# Reshaping an antibody interface against a TIGR04540 family protein

The starting design is an antibody Fv that sits against helices and adjoining loops of its target, a TIGR04540 family protein from Tissierellia.

Target: MITYYKNQIDLANSLKNIIDKYWAMEVDEEEFIKYLKQVAEKNKDLLYKEGDYTTTVRQKLGVKRLGLLTKILENS

Starting design: VH: EVQLVESGGVLVKPGGSLKLSCAASGFTFSDYAMSWVRQTPEKRLEWVATINSDGTRKYYTDDVKGRFTVSRDNARNNLFLQMSHLRSEDTGIYYCSRTGGMIVLEFWGRGTTLTVSS VL: DIQMTQSPTSLSVSVGETVTITCRISENISFRLAWYQQKEGKSPQLLVYAADLLEDGVPSRFSGSGSGTQYSLKINSLQSEDFGNYYCQHNYRYPTTFGGGTKVEIK

Structure prediction before any mutation:
């Protein structure tokens, strides 16, 4: 399980893939939430810029995945 | 434009068998989970089955387990529902749906009507 | 199983009024609730997912709210095309189930 990423593209691809697996009901919800929270905490500088998601993350994930990600991260 | 077209709904006697089809277009079918949902004559909505994007995982509501099988052909963009041992309570309009996260039914087809009656 | 109680069962309202439909659930489902609209003779359409996230193309007069065991769909300044049936759906676990529906009709 990789929780540190070297660049925004690798982070965005990993987030997209795990969200898609969750949507397809291929991953356990508790483990999914735990993973998203860990990745967000450990990669803040790749995920966020000036209080918003970075352009790469925004473009790669799209509105629906970002909506879900935001909802999960806001429900600590 | 996402399009989902169901077919195969007819009048069937109790105990009978039937296969419903759903033709998908306007999106990359193999990237998405798909669901069957039915609407009873009383207008209640009932989730029936979900199949993940590659078909390796299938989920069913309890009262159809052992009688219904969901399947997909990603090469031809088709979703199927094989039904057997049909009962009068299986009567309804059957919709296929492109399924998003948390079993959210993003787009619904036009529906096909199944009637199970003597 | 998770019980879902949708209220009211029906509403008679005029264009321009504000409508609130409520879905009460027998256990905490967090934010795992969706709302659907079904116009007469048509298929259902997704309005809201994750309790309060609006599906693309849905007018901003629709909004979802709530948490835990109670959720609401609000239609501000109802339009003539908004008449129809509305359903909530929990998607907290299998099996996913729907509320009984709310018919919104012209007064």

Binder residues are labelled heavy or light, and numbering runs sequentially along each chain. Heavy Y59 and light Y94 rest against target M25, while heavy M102 meets target Y22 and L68. Salt bridges join heavy E106 and light E55 to target K64, light D52 to target K71, and light R32 to target E29.

All structures and binding changes here are computed, not measured in a laboratory. Each mutant is built on and compared with the incumbent, the best design so far.

## 1. Heavy R57L and light D52P

With heavy R57L and light D52P, predicted binding worsens. Heavy R57 in CDR-H2 hydrogen-bonds to the backbone of target M25 and leans on E26, while light D52 in CDR-L2 pairs with target K71. Neither new side chain can supply those polar interactions, a plausible cost, but the mutant's placement is too uncertain to confirm it. Both replacements are dropped.

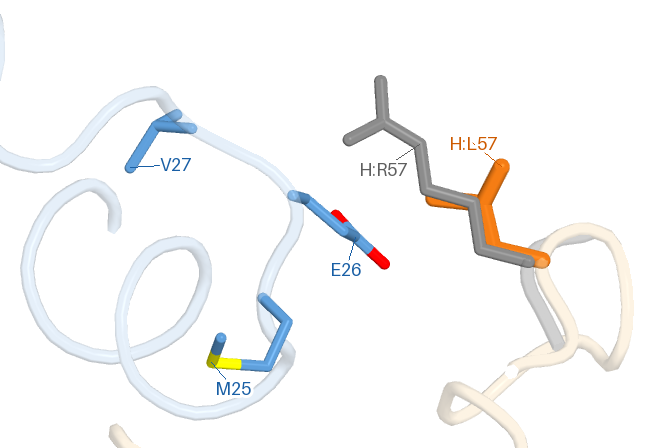
Heavy R57L is laid onto the earlier pose near target M25, E26 and V27, with the old side chain gray, the new one orange and target residues blue. These views use one predicted model apiece and draw its polar contacts as dashes; the description keeps to bonds found in a majority of the models.

## 2. Heavy M102Y and light E55F

Heavy M102Y and light E55F leave the antibody predicted to bind about as well as before. The tyrosine in CDR-H3 keeps contact with target Y22 and trades L68 for E29. The phenylalanine in CDR-L2 gives up a salt bridge and only grazes target K64. These effects may be small or may cancel, and the incumbent stays.

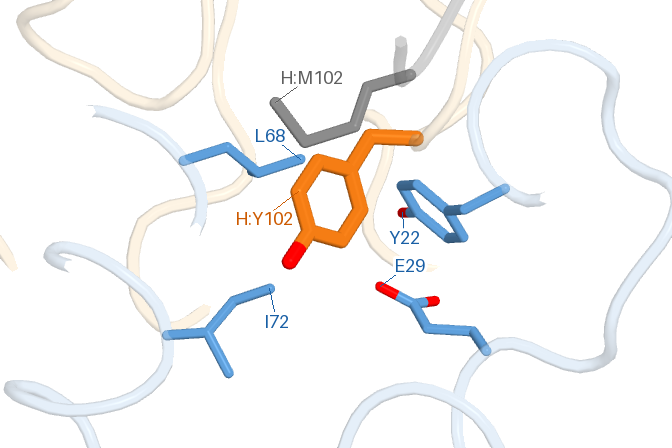
Heavy M102Y is shown with target Y22, E29, L68 and I72.

## 3. Heavy Y59V and light Y49E

Heavy Y59V in CDR-H2 and light Y49E in the framework together disfavor modelled binding. The original tyrosines lie against target M25 and K64, respectively. Removing their broad rings may cost packing, although no reliable arrangement emerges to show this. Neither replacement is kept.

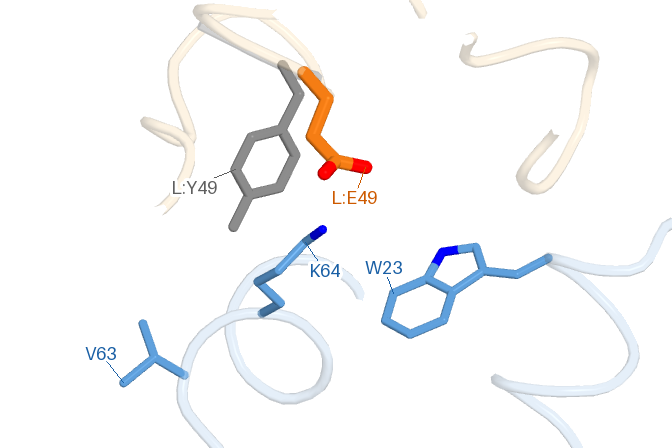
Light Y49E is shown with target W23, V63 and K64.

## 4. Heavy M102F and light Y49M

For heavy M102F with light Y49M, predicted binding improves. The phenylalanine only brushes target Y22 and E29, whereas light M49 takes up packing against target W23 in place of K64. Heavy V104 and E106 also gain contact with target W23, the latter adding a hydrogen bond. Closer engagement of this tryptophan may explain the gain, though neither replacement can take sole credit. The mutant becomes the incumbent.

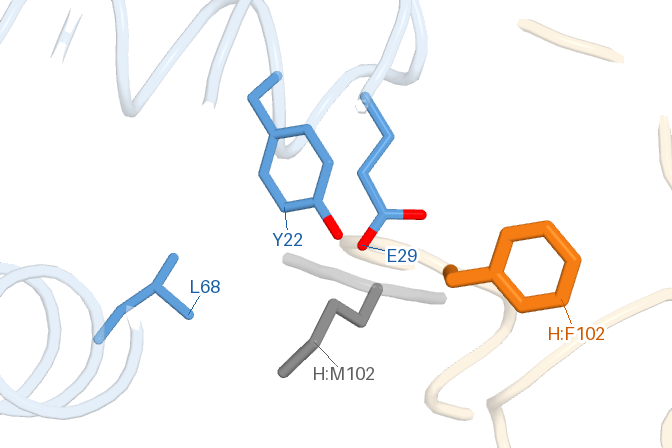
Heavy M102F is shown with target Y22, E29 and L68.

## 5. Heavy G101M and light F31W

Heavy G101M and light F31W are predicted to make the antibody bind far worse. Heavy G101 in CDR-H3 shares a backbone-to-backbone hydrogen bond with target W23, and light F31 in CDR-L1 lies against target K71 and N75. Either replacement might disturb that fit, but the mutant cannot be placed with confidence. Both are discarded.

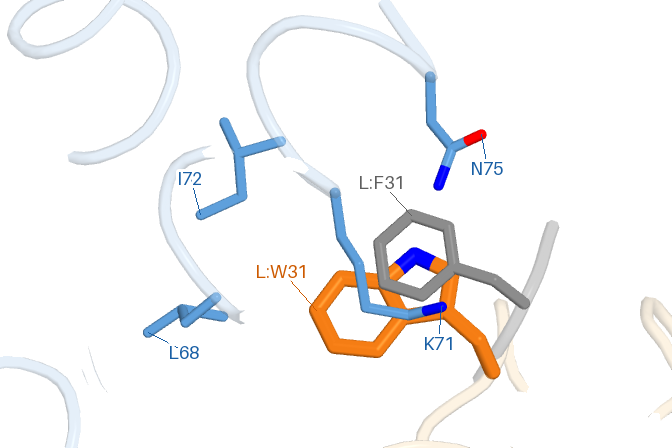
Light F31W is shown with target L68, K71, I72 and N75.

## 6. Heavy G101T

Heavy G101T alone strongly disfavors computed binding and is not kept. With no dependable model of the complex, the fate of the backbone bond to target W23 is unknown. Glycine can adopt backbone shapes that other residues resist, so the loop may rely on that freedom.

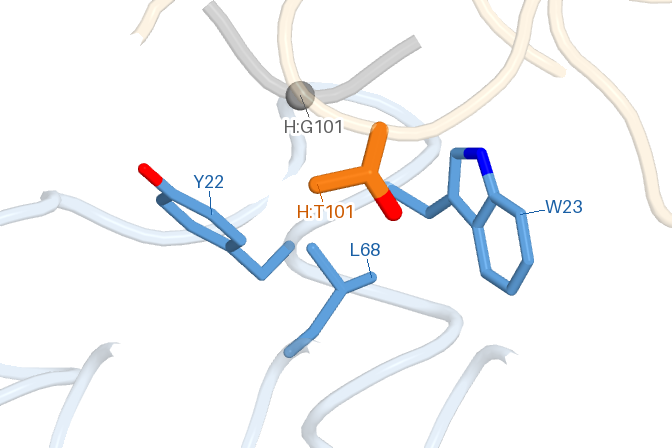
Heavy G101T is shown with target Y22, W23 and L68.

## 7. Heavy G100M and heavy I103A

When heavy G100M and I103A enter CDR-H3, predicted binding improves. Methionine settles against target W23, which glycine only skimmed, while heavy position 103 has no lasting target contact before or after. Light Y94 regains packing with target M25, and heavy V104 and E106 let go of target W23. Covering the tryptophan ring with a flexible, nonpolar side chain may outweigh those losses, though the alanine could also contribute. Both replacements carry forward.

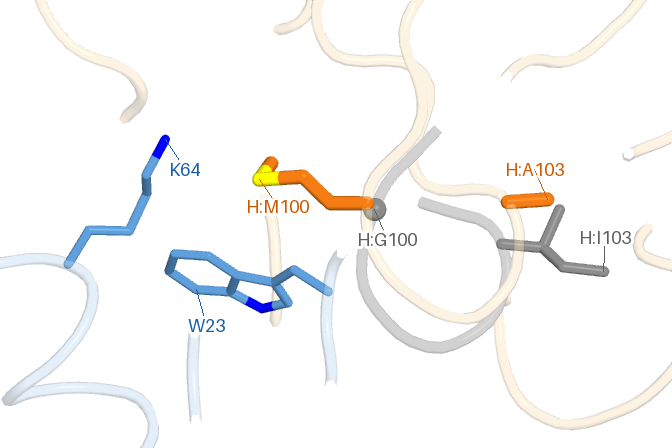
Heavy G100M and I103A are shown with target W23 and K64.

## 8. Light R32K and light M49V

Light R32K and M49V give an antibody expected to bind far worse. Light R32 in CDR-L1 forms a salt bridge with target E29, and light M49 reaches target W23 and K64. Lysine preserves charge and valine remains nonpolar, but both are shorter. Lost reach is only a possible explanation, since the mutant's position is unresolved. The incumbent stands.

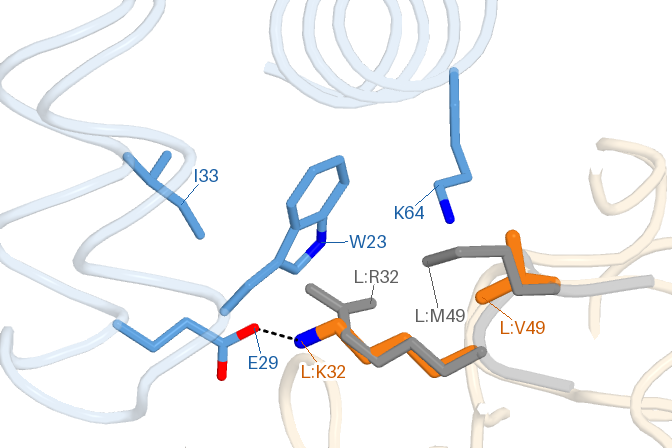
Light R32K and M49V are shown with target W23, E29, I33 and K64.

## 9. Heavy N52M

Heavy N52M within CDR-H2 strongly disfavors predicted binding. Asparagine nestles against target M25 and hydrogen-bonds to its backbone, whereas methionine finds no stable partner. The antibody shifts: heavy A33 and T50 lose target M25, and heavy S53 loses its hydrogen bond to target E26. New contacts, including a salt bridge from heavy R57 to target E26, apparently cannot compensate. The small polar asparagine probably helps seat this loop, and it stays.

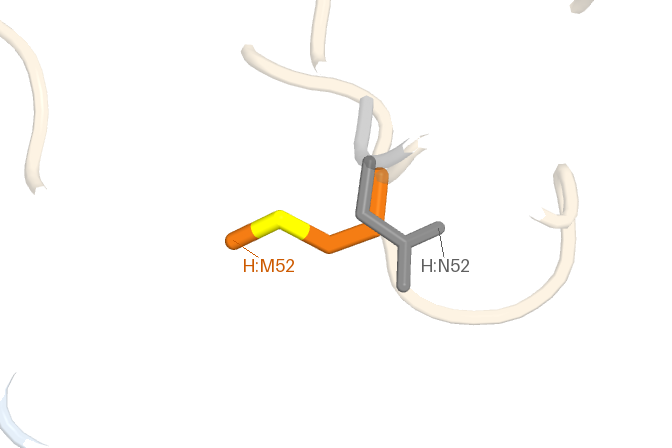
Heavy N52M is shown with the old binder laid onto the new pose and no target residue near enough to draw.

## 10. Light M49I and light E55Y

With light M49I and E55Y, predicted binding worsens sharply. Branched isoleucine may not reproduce methionine's fit against target W23 and K64, and tyrosine lacks the charge for glutamate's salt bridge to that lysine. No trustworthy structure is available to check either idea, and both replacements are dropped.

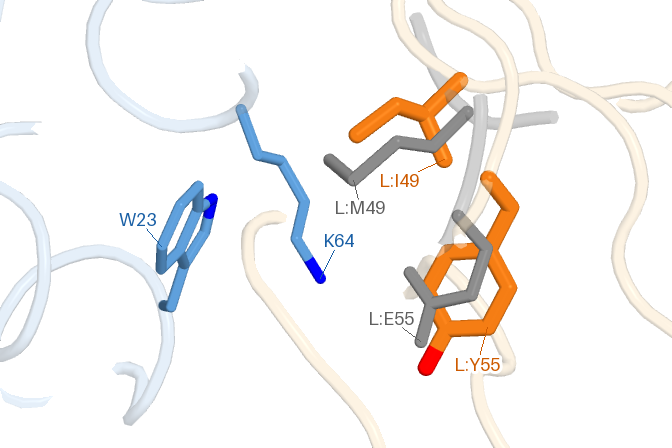
Light M49I and E55Y are shown with target W23 and K64.

## 11. Heavy Y59L and heavy G101W

Heavy Y59L and G101W make the antibody bind worse in the prediction. The tryptophan preserves the backbone bond to target W23, presses against Y22, W23 and L68, and hydrogen-bonds to Y22. However, target M25 loses its packing with heavy position 59, heavy A33 and light Y94, and light F31 loses target N75. A richer local interface seems not to repay losses elsewhere. The incumbent remains.

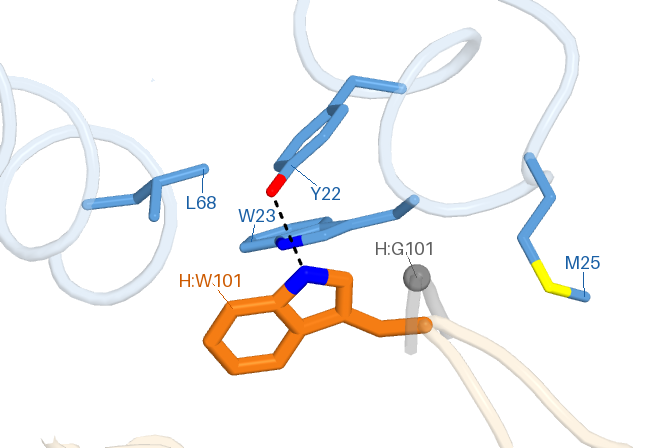
Heavy G101W is shown with target Y22, W23, M25 and L68.

## 12. Heavy D54K

Heavy D54K within CDR-H2 strongly favors predicted binding. The aspartate makes no persistent contact, and in the starting design it sits near the similarly negative target E26. The lysine lies against that glutamate and forms a backbone hydrogen bond to it, while heavy N52 and S53 gain hydrogen bonds to it too. Heavy M100 picks up target K64, though packing lapses between light A50 and target K71 and between light Y94 and target M25.

No new salt bridge appears, so the likely benefit is that reversing the charge removes repulsion and lets the loop close in. This mutant becomes the incumbent.

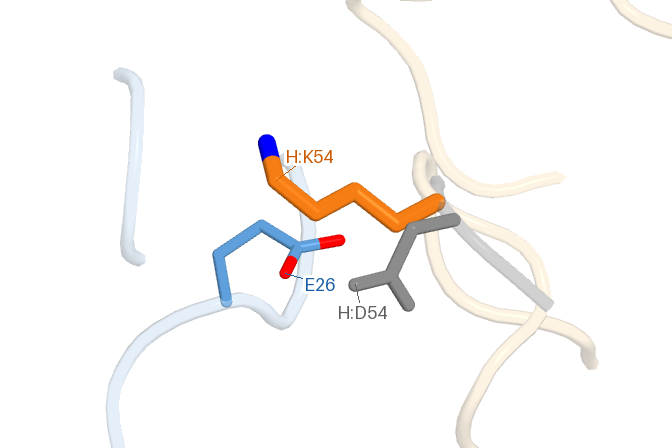
Heavy D54K is shown with target E26.

## 13. Light Y94L

For light Y94L in CDR-L3, predicted binding holds about level. Both side chains merely graze target M25, suggesting that the ring now matters little. Added contacts from heavy F102 to target E29 and from light A50 to target K71 bring no clear benefit, and the incumbent stays.

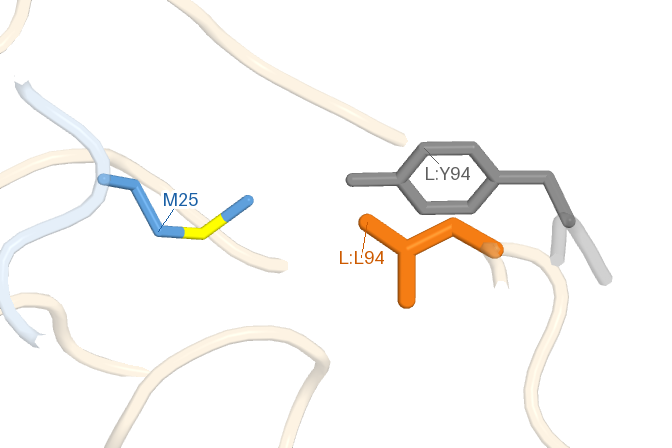
Light Y94L is shown with target M25.

## 14. Heavy L105A and light Y94L

Heavy L105A with light Y94L leaves the antibody expected to bind much the same. Heavy position 105 in CDR-H3 has no consistent target contact with either side chain, and light L94 again just brushes target M25. Heavy F102 gains packing with target M25, while light E55 replaces heavy M100 in packing against target K64. Both replacements seem tolerated, but neither is adopted.

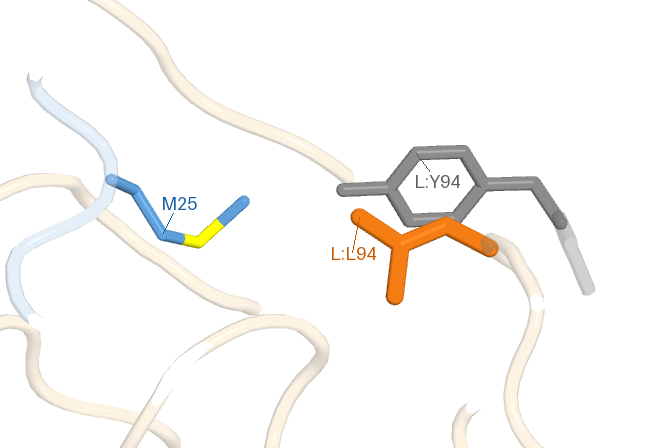
Light Y94L in the double mutant is shown with target M25.

## 15. Light S30H and light L53Q

Light S30H in CDR-L1 and L53Q in CDR-L2 together disfavor modelled binding. Histidine loses serine's faint contact with target N75, while glutamine stays against target G67 and adds a hydrogen bond to its backbone. Meanwhile, heavy M100 and light M49 lose target K64, and light A50 loses its backbone hydrogen bond to target K71. These losses may outweigh the new bond, and the pair is discarded.

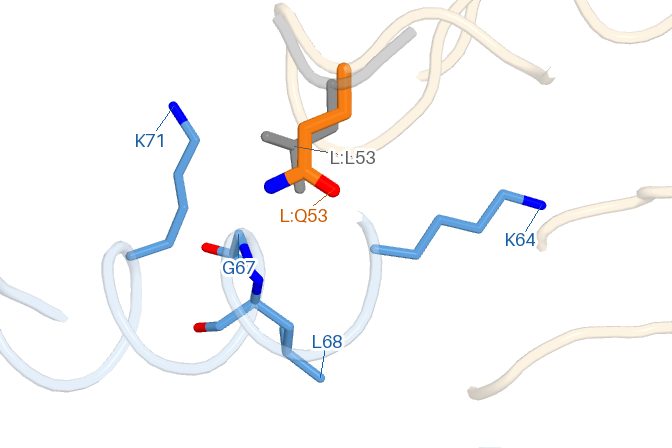
Light L53Q is shown with target K64, G67, L68 and K71.

## The resulting design

Mutant 12 is the best overall, with predicted binding far better than at the start. It carries heavy D54K, G100M, M102F and I103A, plus light Y49M.

Final design: VH: EVQLVESGGVLVKPGGSLKLSCAASGFTFSDYAMSWVRQTPEKRLEWVATINSKGTRKYYTDDVKGRFTVSRDNARNNLFLQMSHLRSEDTGIYYCSRTMGFAVLEFWGRGTTLTVSS VL: DIQMTQSPTSLSVSVGETVTITCRISENISFRLAWYQQKEGKSPQLLVMAADLLEDGVPSRFSGSGSGTQYSLKINSLQSEDFGNYYCQHNYRYPTTFGGGTKVEIK

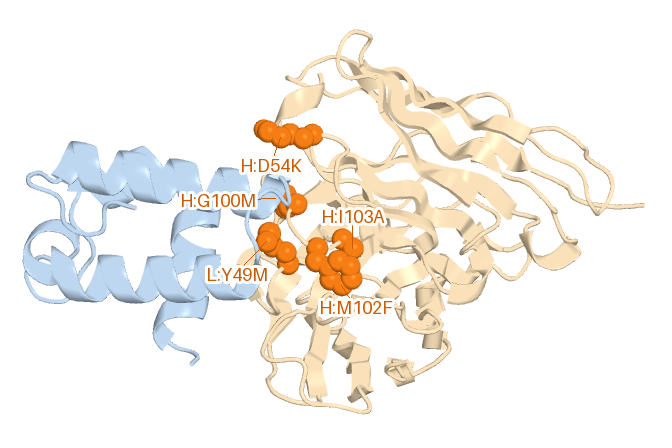
The final complex shows the target in pale blue and the binder in pale orange, with side chains that differ from the start as orange spheres.

## What this target wants from a binder

Around target A24, M25 and E26, the predictions favor a closely fitted, hydrogen-bonding CDR-H2: small polar residues at heavy 52 and 53, and lysine rather than aspartate at heavy 54. Heavy A33, T50 and the aromatic Y59 supply packing for target M25.

At target W23 and K64, they favor glycine at heavy 101 and flexible methionines at heavy 100 and light 49, although each methionine's support comes from paired replacements. The preferred design also keeps complementary charges: heavy E106 and light E55 for target K64, light D52 for target K71, and light R32 for target E29. Nonpolar light F31 and L53 cover target K71, N75 and G67, while light 94 and heavy 105 appear more forgiving.

The predictions argue most directly against a negative charge beside target E26, methionine in place of heavy N52, and giving up heavy G101. More tentatively, they disfavor valine, isoleucine or glutamate at light 49, smaller aliphatic residues at heavy 59, and new contacts won at the expense of packing around target M25 or K64.